# Ranking nanobody variants against chorismate mutase

Target, chorismate mutase: MFVRAVRGATTVENNDALEIIDETRNLLEEMIKKNEIKQDDVASVVFTVTKELNAAFPAVAARQIGWTDVALMCMSEIDVPGSLEKCIRVLIHINTEKKNSEIQNVYLKGAKILRPDLAAES

Starting nanobody, numbered sequentially along its chain, as is the target: QLQLVESGGGLVQAGGSLRLSCTASGSTVMMGWFRQGPGKEREFVASILWESGSTYYVDSVKGRFTISRDNAKNTLYLQMNSLKSEDTAVYYCAAISSELSDYFDHWGKGTRVTVSS

Backbone model:
Amino acid sequence: MFVRAVRGATTVENNDALEIIDETRNLLEEMIKKNEIKQDDVASVVFTVTKELNAAFPAVAARQIGWTDVALMCMSEIDVPGSLEKCIRVLIHINTEKKNSEIQNVYLKGAKILRPDLAAES
Amino acid sequence: QLQLVESGGGLVQAGGSLRLSCTASGSTVMMGWFRQGPGKEREFVASILWESGSTYYVDSVKGRFTISRDNAKNTLYLQMNSLKSEDTAVYYCAAISSELSDYFDHWGKGTRVTVSS
Repeated sequence: MFVRAVRGATTVENNDALEIIDETRNLLEEMIKKNEIKQDDVASVVFTVTKELNAAFPAVAARQIGWTDVALMCMSEIDVPGSLEKCIRVLIHINTEKKNSEIQNVYLKGAKILRPDLAAES
Repeated sequence: QLQLVESGGGLVQAGGSLRLSCTASGSTVMMGWFRQGPGKEREFVASILWESGSTYYVDSVKGRFTISRDNAKNTLYLQMNSLKSEDTAVYYCAAISSELSDYFDHWGKGTRVTVSS
């Protein structure tokens, strides 16, 4: 049993509470599906948002899917000029037997530019 | 303070139906149902994002339970159909009370559901 991390990111069109929560949930569900994540194996989840996204905590999306006993933290992303805007990032720490090479990071919508090598089709 | 009051629990035979209600004294961002069976930890059942009506269910209740809300009455519902003995639990209503919260910060006292034979 090892600690591994799963990273994901997505974007929203607007600083809107419902959109932030919905897109974060969509991202979480894809991360869970691709990595077969079980709630009891999750040690913590960190969410970051770019500075203009402040209408809701993205962590609410994890509560929406029933992750009530998981440690969650929301943070502001470092405001590097020219970096991707309107971006939500998620980092999930899990206990797993998977190797790092078996972890599947997930990039949706505008966030695909962060890892164009992972967004390439087969 | 936001208050949540559940009602509708009771004794029902396996295969039967029951509807739970939870009245909130104010607005919320999200509401949900949780349950705690005998000797078990509290577990998530279903949630609803209040404004949009978007719902989520734990797999064990999909197709049998329906979460819904009535905005005008500030009331959350859980329609429970095809009940099984493993659904026996105290059911709790919970809420995320505002956009300033990122966890279920208000809880009802619970309503007991017993599914027999």

Nothing here is measured in a lab: the structures and the effect of each mutation are computational predictions.

## E51S and Y103G

What happens when the binder's E51, in CDR2, shrinks to serine and its Y103, in CDR3, becomes glycine?

Result: The variant ranks far lower, so the starting design remains the parent. There, E51 rests against target L18 and Y103 grazes target R63. The variant cannot be placed reliably on the target, and neither mutation can be blamed alone.

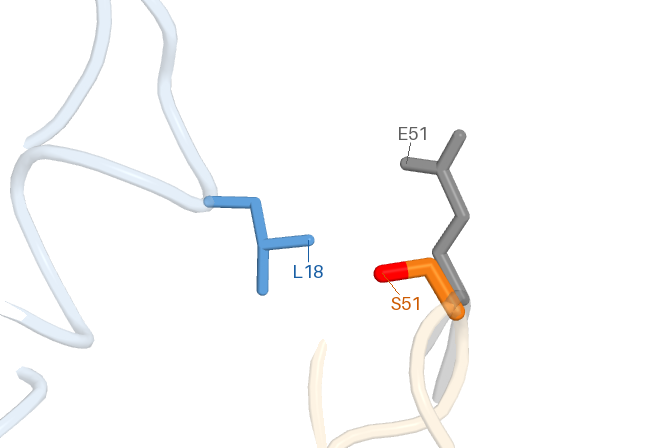
E51S beside target L18, with the old side chain in gray, the new one in orange and target residues in blue. These views use one predicted model apiece and draw its polar contacts as dashes; the description keeps to bonds found in a majority of the models.

## M30L

How does leucine compare with methionine at binder position 30, in CDR1?

Result: M30L is predicted to improve binding greatly, and this variant becomes the parent. Methionine contacts target Q64, whereas leucine reaches both R63 and Q64. Elsewhere, binder T55 gains a backbone hydrogen bond to target R25, binder Y56 settles against that arginine, and binder I96 meets target V60. The branched, less flexible leucine may seat the whole binder more snugly against these helices.

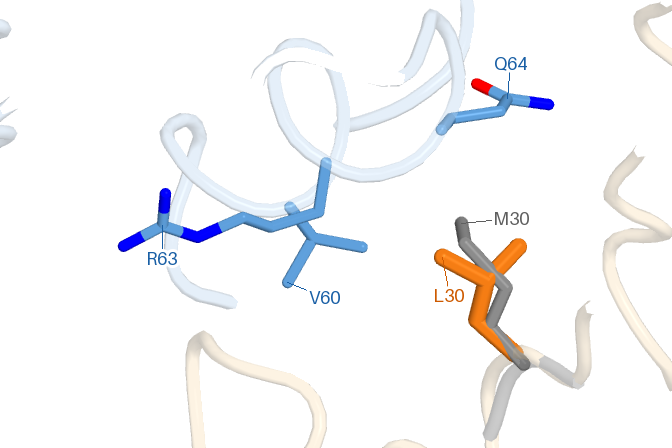
M30L with target V60, R63 and Q64.

## S52Y

What does a tyrosine do in place of the small CDR2 residue S52?

Result: It makes a poorer predicted binder and is not kept. Serine only brushes target L18, while tyrosine lies against A17 and L18. Although binder Y56 gains a hydrogen bond to target E29, binder L49 and E51 lose their hold on L18, and binder S54 loses its hydrogen bond to target R25. The ring seems to make its contacts at its neighbors' expense.

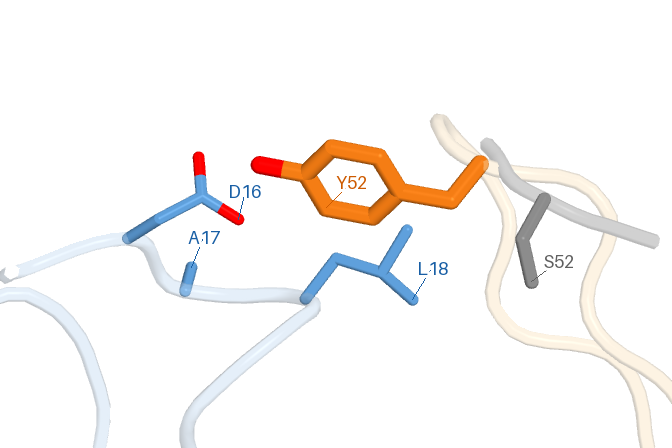
S52Y with target D16, A17 and L18.

## I96V

Does it matter if I96, in CDR3, is shortened by one carbon to valine?

Result: I96V is computed to be highly unfavorable, and isoleucine stays. It lies against target V60 and R63, whereas valine makes no lasting contact with the target. Even a conservative mutation can apparently leave a side chain too short to reach its partners.

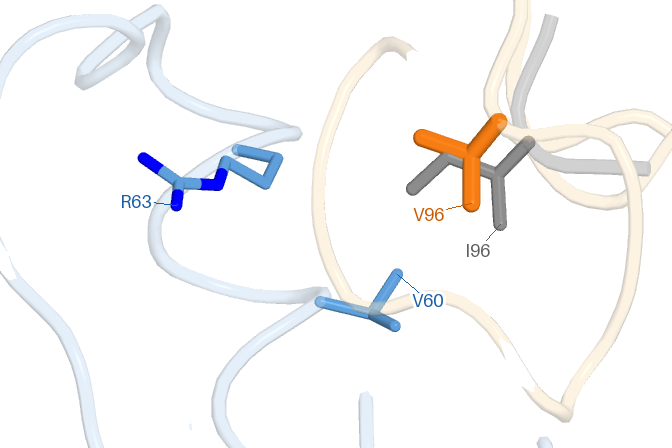
I96V with target V60 and R63.

## L30N and S101E

How does the binder fare with asparagine at position 30 and glutamate at CDR3 position 101?

Result: It ranks far below the parent, and both mutations are dropped. In the parent, L30 contacts target R63 and Q64, while S101 skims target F57 and V60. The variant has no dependable predicted arrangement. Losing hydrophobic packing or bringing a charge near nonpolar residues could each be responsible.

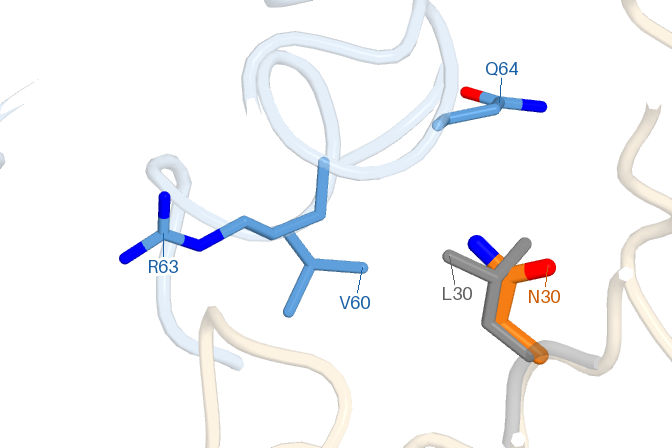
L30N laid onto the parent's pose, with target V60, R63 and Q64.

## L49Y

What follows from exchanging the CDR2 leucine at position 49 for tyrosine?

Result: L49Y is predicted to impair binding severely, so leucine is retained. It nestles against target L18 and I21, a hydrophobic patch on a helix. With tyrosine, the binder's placement becomes uncertain, perhaps because a long ring with a polar tip fits this patch poorly.

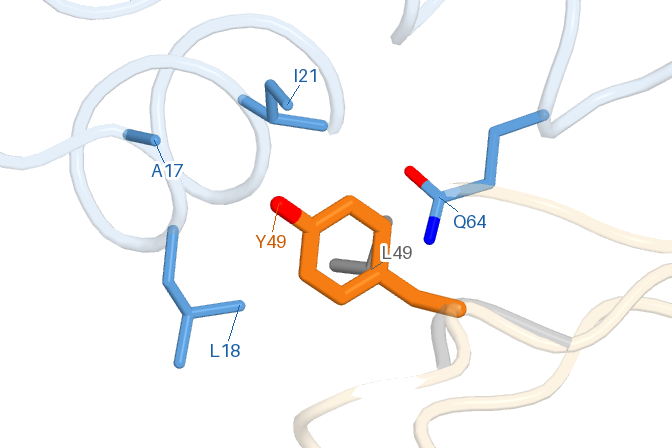
L49Y with target A17, L18, I21 and Q64.

## Y103E and F104Y

What if two CDR3 neighbors change together, Y103 to glutamate and F104 to tyrosine?

Result: The variant is a better predicted binder and takes over as parent. Where Y103 only grazes target R63, the negatively charged E103 forms a salt bridge with it. Y104 preserves the phenylalanine's packing against target R63 and T68. The charge pairing is a plausible source of the gain, but neither mutation is tested alone.

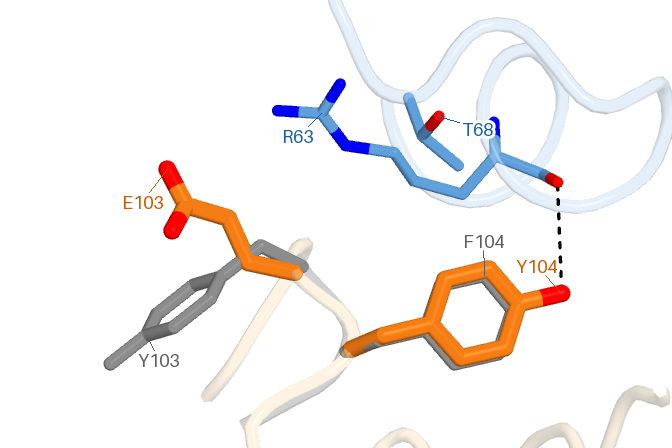
Y103E and F104Y with target R63 and T68.

## L30W

How does tryptophan, the largest side chain, serve at binder position 30?

Result: L30W is predicted to destabilize the complex greatly and is set aside. Leucine fits against target R63 and Q64, while the tryptophan variant finds no convincing position on the target. Since methionine also ranks well below leucine, this site probably selects for shape as well as hydrophobicity.

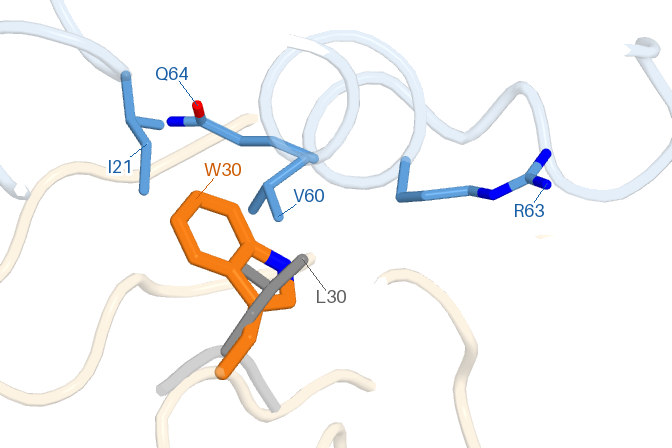
L30W with target I21, V60, R63 and Q64.

## V29L

Does it matter if V29, in CDR1, is lengthened by one carbon to leucine?

Result: V29L ranks higher and is carried forward into the parent. Valine scarcely reaches target I21, but leucine presses against both I21 and V60. The extra length appears to let it bridge hydrophobic side chains from two helical stretches of the target.

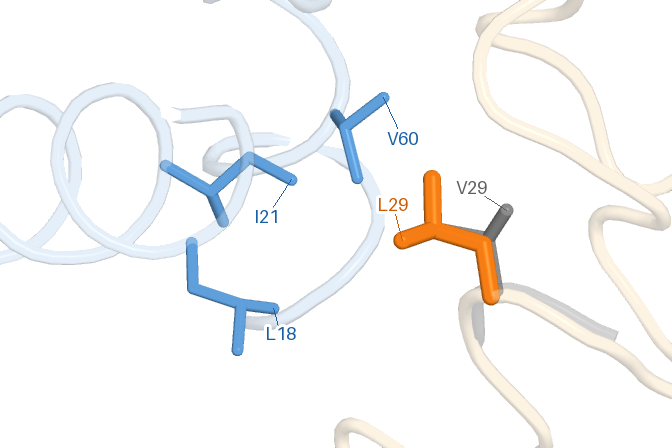
V29L with target L18, I21 and V60.

## L29Y and D102G

What comes of placing tyrosine at binder position 29 and glycine at CDR3 position 102?

Result: The pair is computed to be unfavorable, leaving the parent unchanged. Y29 holds on to target V60 but gives up I21. G102 keeps the backbone hydrogen bond to target R63, which needs no side chain, but lacks aspartate's contacts with target F57 and A59.

Binder L30 and S47 also lose packing against target Q64, as does binder L49 against target L18. New contacts from binder S52 to target L18 and binder Y56 to target E29 apparently fail to compensate. The cost cannot be assigned to either mutation.

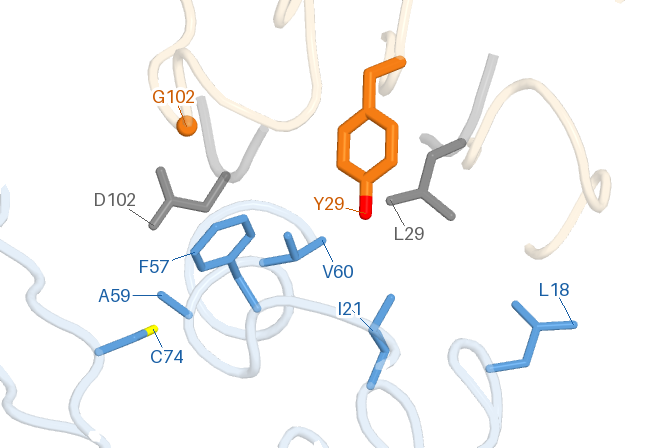
L29Y and D102G with target L18, I21, F57, A59, V60 and C74.

## S47T and L100F

What is the effect of threonine at position 47, just before CDR2, together with phenylalanine at CDR3 position 100?

Result: This variant ranks lower and is not adopted. Like serine, T47 touches target Q64 and hydrogen-bonds to its backbone. Like leucine, F100 makes only glancing contact with target F57. These unchanged contacts do not explain the decline.

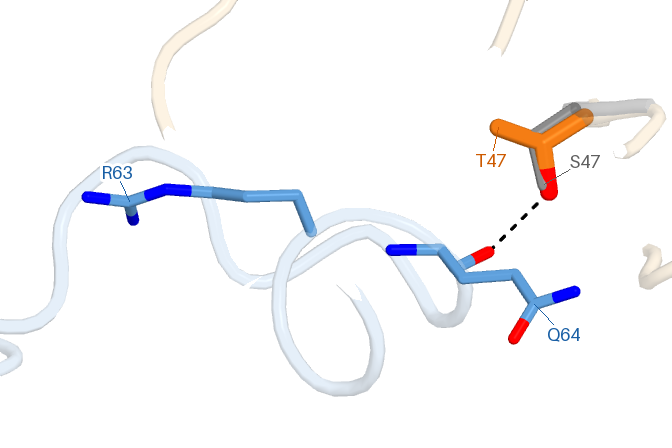
S47T with target R63 and Q64.

## L49N and Y56I

How does the binder respond when L49 becomes asparagine and Y56, just past CDR2, becomes isoleucine?

Result: It is a far poorer predicted binder, so the parent stands. The parent's L49 covers target L18 and I21, and its Y56 leans on target R25 and I65. No trustworthy arrangement emerges for the variant. A polar amide facing a hydrophobic patch and the loss of an aromatic ring are both possible causes.

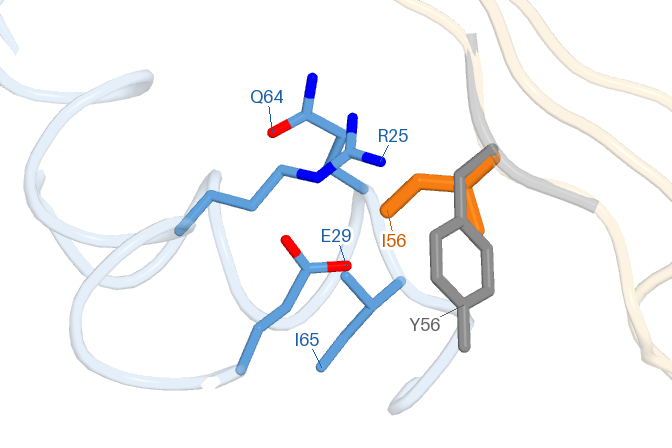
Y56I laid onto the parent's pose, with target R25, E29, Q64 and I65.

## S47G

What happens when glycine replaces the binder's S47?

Result: S47G is predicted to impair binding sharply, and serine stays. Serine sits against target Q64 and hydrogen-bonds to its backbone; with glycine, the binder has no well-defined placement. Losing the hydroxyl or loosening the binder's backbone may be the reason. The bond alone is no guarantee, since the variant containing T47 keeps it and still ranks lower.

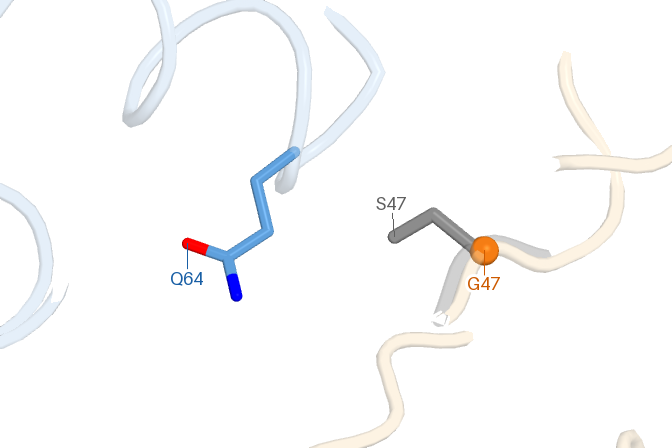
S47G laid onto the parent's pose, with target Q64.

## E99L

What does trading the charged CDR3 residue E99 for leucine do?

Result: The variant ranks about level with the parent, which keeps glutamate. E99 lightly touches target A17, A55, A56 and F57. Leucine makes firmer contact with A17 and A56, but binder I96 loses its contact with target V60, so gain and loss may cancel.

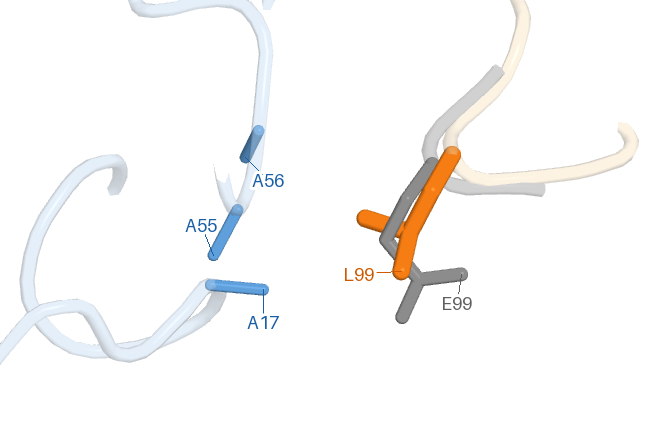
E99L with target A17, A55 and A56.

## I96F

How does phenylalanine compare with isoleucine at binder position 96?

Result: I96F is computed to be strongly unfavorable and is discarded. Both side chains contact target V60 and R63. Binder D102 loses contact with target A59 while binder S52 gains one with target L18, shifts that hardly explain so large a drop. Taken with I96V, this suggests a site sensitive to isoleucine's size and shape.

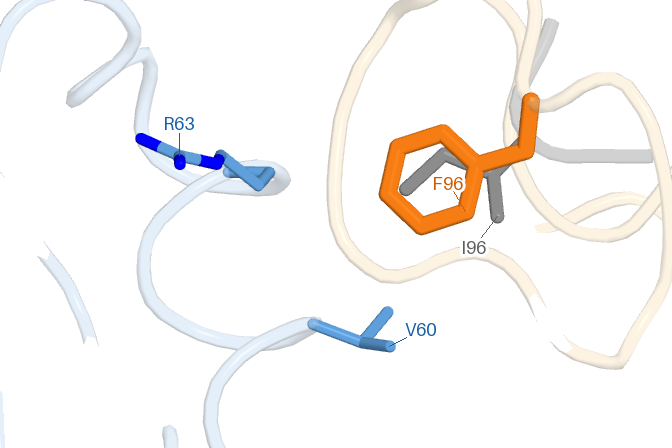
I96F with target V60 and R63.

## Y56L

What if the binder's aromatic Y56 gives way to leucine?

Result: Y56L is predicted to destabilize the complex, so tyrosine remains. Leucine keeps the contacts with target R25 and I65 and adds Q64. However, binder S47 stops packing against Q64, and binder T55 loses its backbone hydrogen bond to R25. The ring may help hold these neighbors in position.

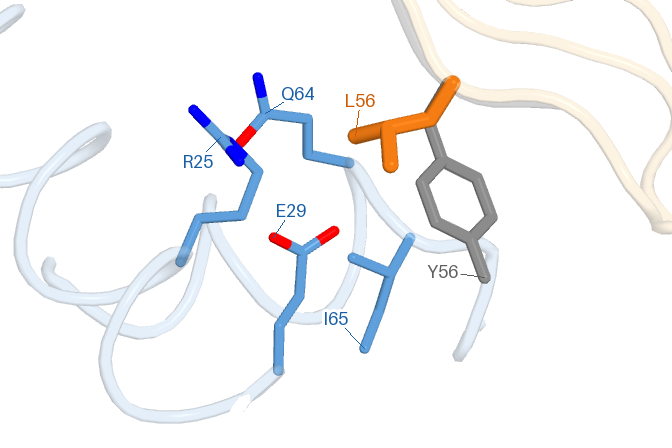
Y56L with target R25, E29, Q64 and I65.

## L49K

How does a positively charged lysine fare at binder position 49?

Result: L49K ranks far lower and is not carried forward. Leucine's contacts with target L18 and I21 give way to a complex too uncertain to interpret. Burying a charge against these residues is probably costly, consistent with the large drops for the variants with tyrosine or asparagine here, which also bring polar groups.

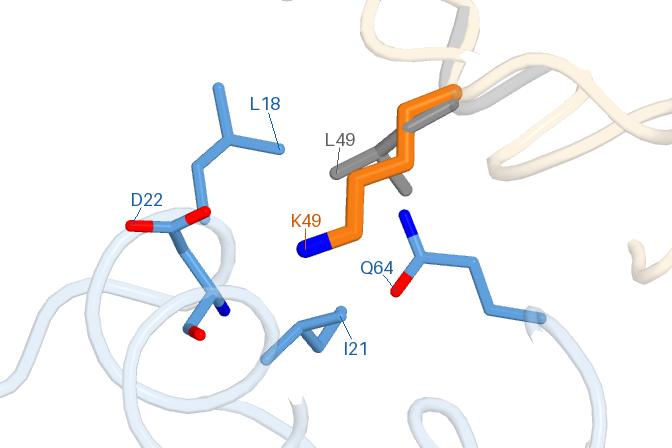
L49K laid onto the parent's pose, with target L18, I21, D22 and Q64.

## E99I

What changes when isoleucine replaces the binder's E99?

Result: Predicted binding is essentially unchanged, and the parent is retained. Like glutamate, isoleucine only skirts target A17, A55 and F57, and it no longer brushes A56. Together with E99L, this suggests that position 99 contributes little to the interface.

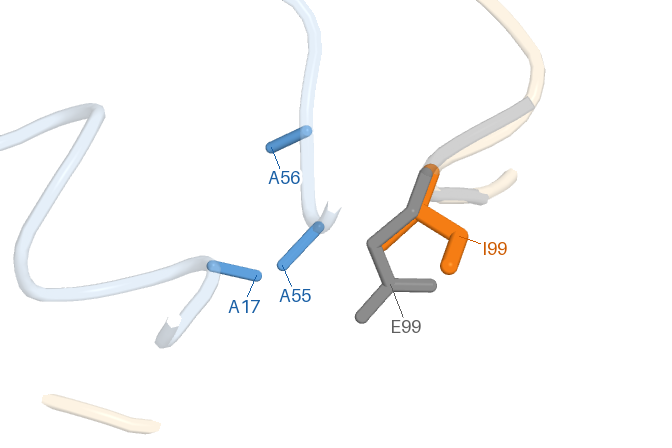
E99I with target A17, A55 and A56.

## The best design and what the target favors

The best design carries V29L, M30L, Y103E and F104Y. It ranks far higher than the start, and its interface is predicted with confidence.

Its sequence: QLQLVESGGGLVQAGGSLRLSCTASGSTLLMGWFRQGPGKEREFVASILWESGSTYYVDSVKGRFTISRDNAKNTLYLQMNSLKSEDTAVYYCAAISSELSDEYDHWGKGTRVTVSS

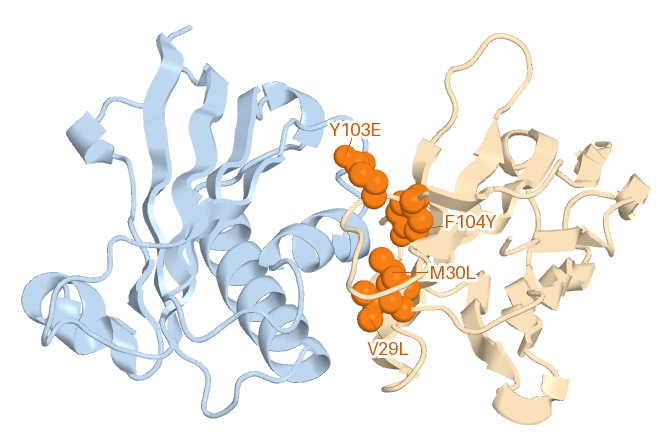
The whole final complex, with the target in pale blue, the binder in pale orange and the side chains that differ from the start as orange spheres.

The predictions favor a binder that surrounds target R63 and Q64. Binder L30 packs against both, I96 spans target V60 and R63, and the small S47 hydrogen-bonds to the backbone of Q64. In CDR3, D102 offers R63 a backbone hydrogen bond, E103 pairs with its charge, and the aromatic Y104 lies against it and hydrogen-bonds to its backbone.

For the target's hydrophobic L18, I21 and V60, the predictions favor medium-sized aliphatic side chains, with leucine preferred at binder positions 29 and 49. Beside target R25 they favor tyrosine at binder position 56, supported by hydrogen bonds from binder S54 and T55. The binder's framework residues F34 and F44, which are never varied, cover target I65, G66 and T68.

The computed rankings argue against large rings at binder positions 30, 49, 52 and 96, polar or charged groups at 49, and smaller side chains at 47 or 96. Position 99 tolerates both hydrophobic replacements without a predicted benefit. Overall, the predictions favor modest adjustments that add a contact while leaving the neighboring ones intact.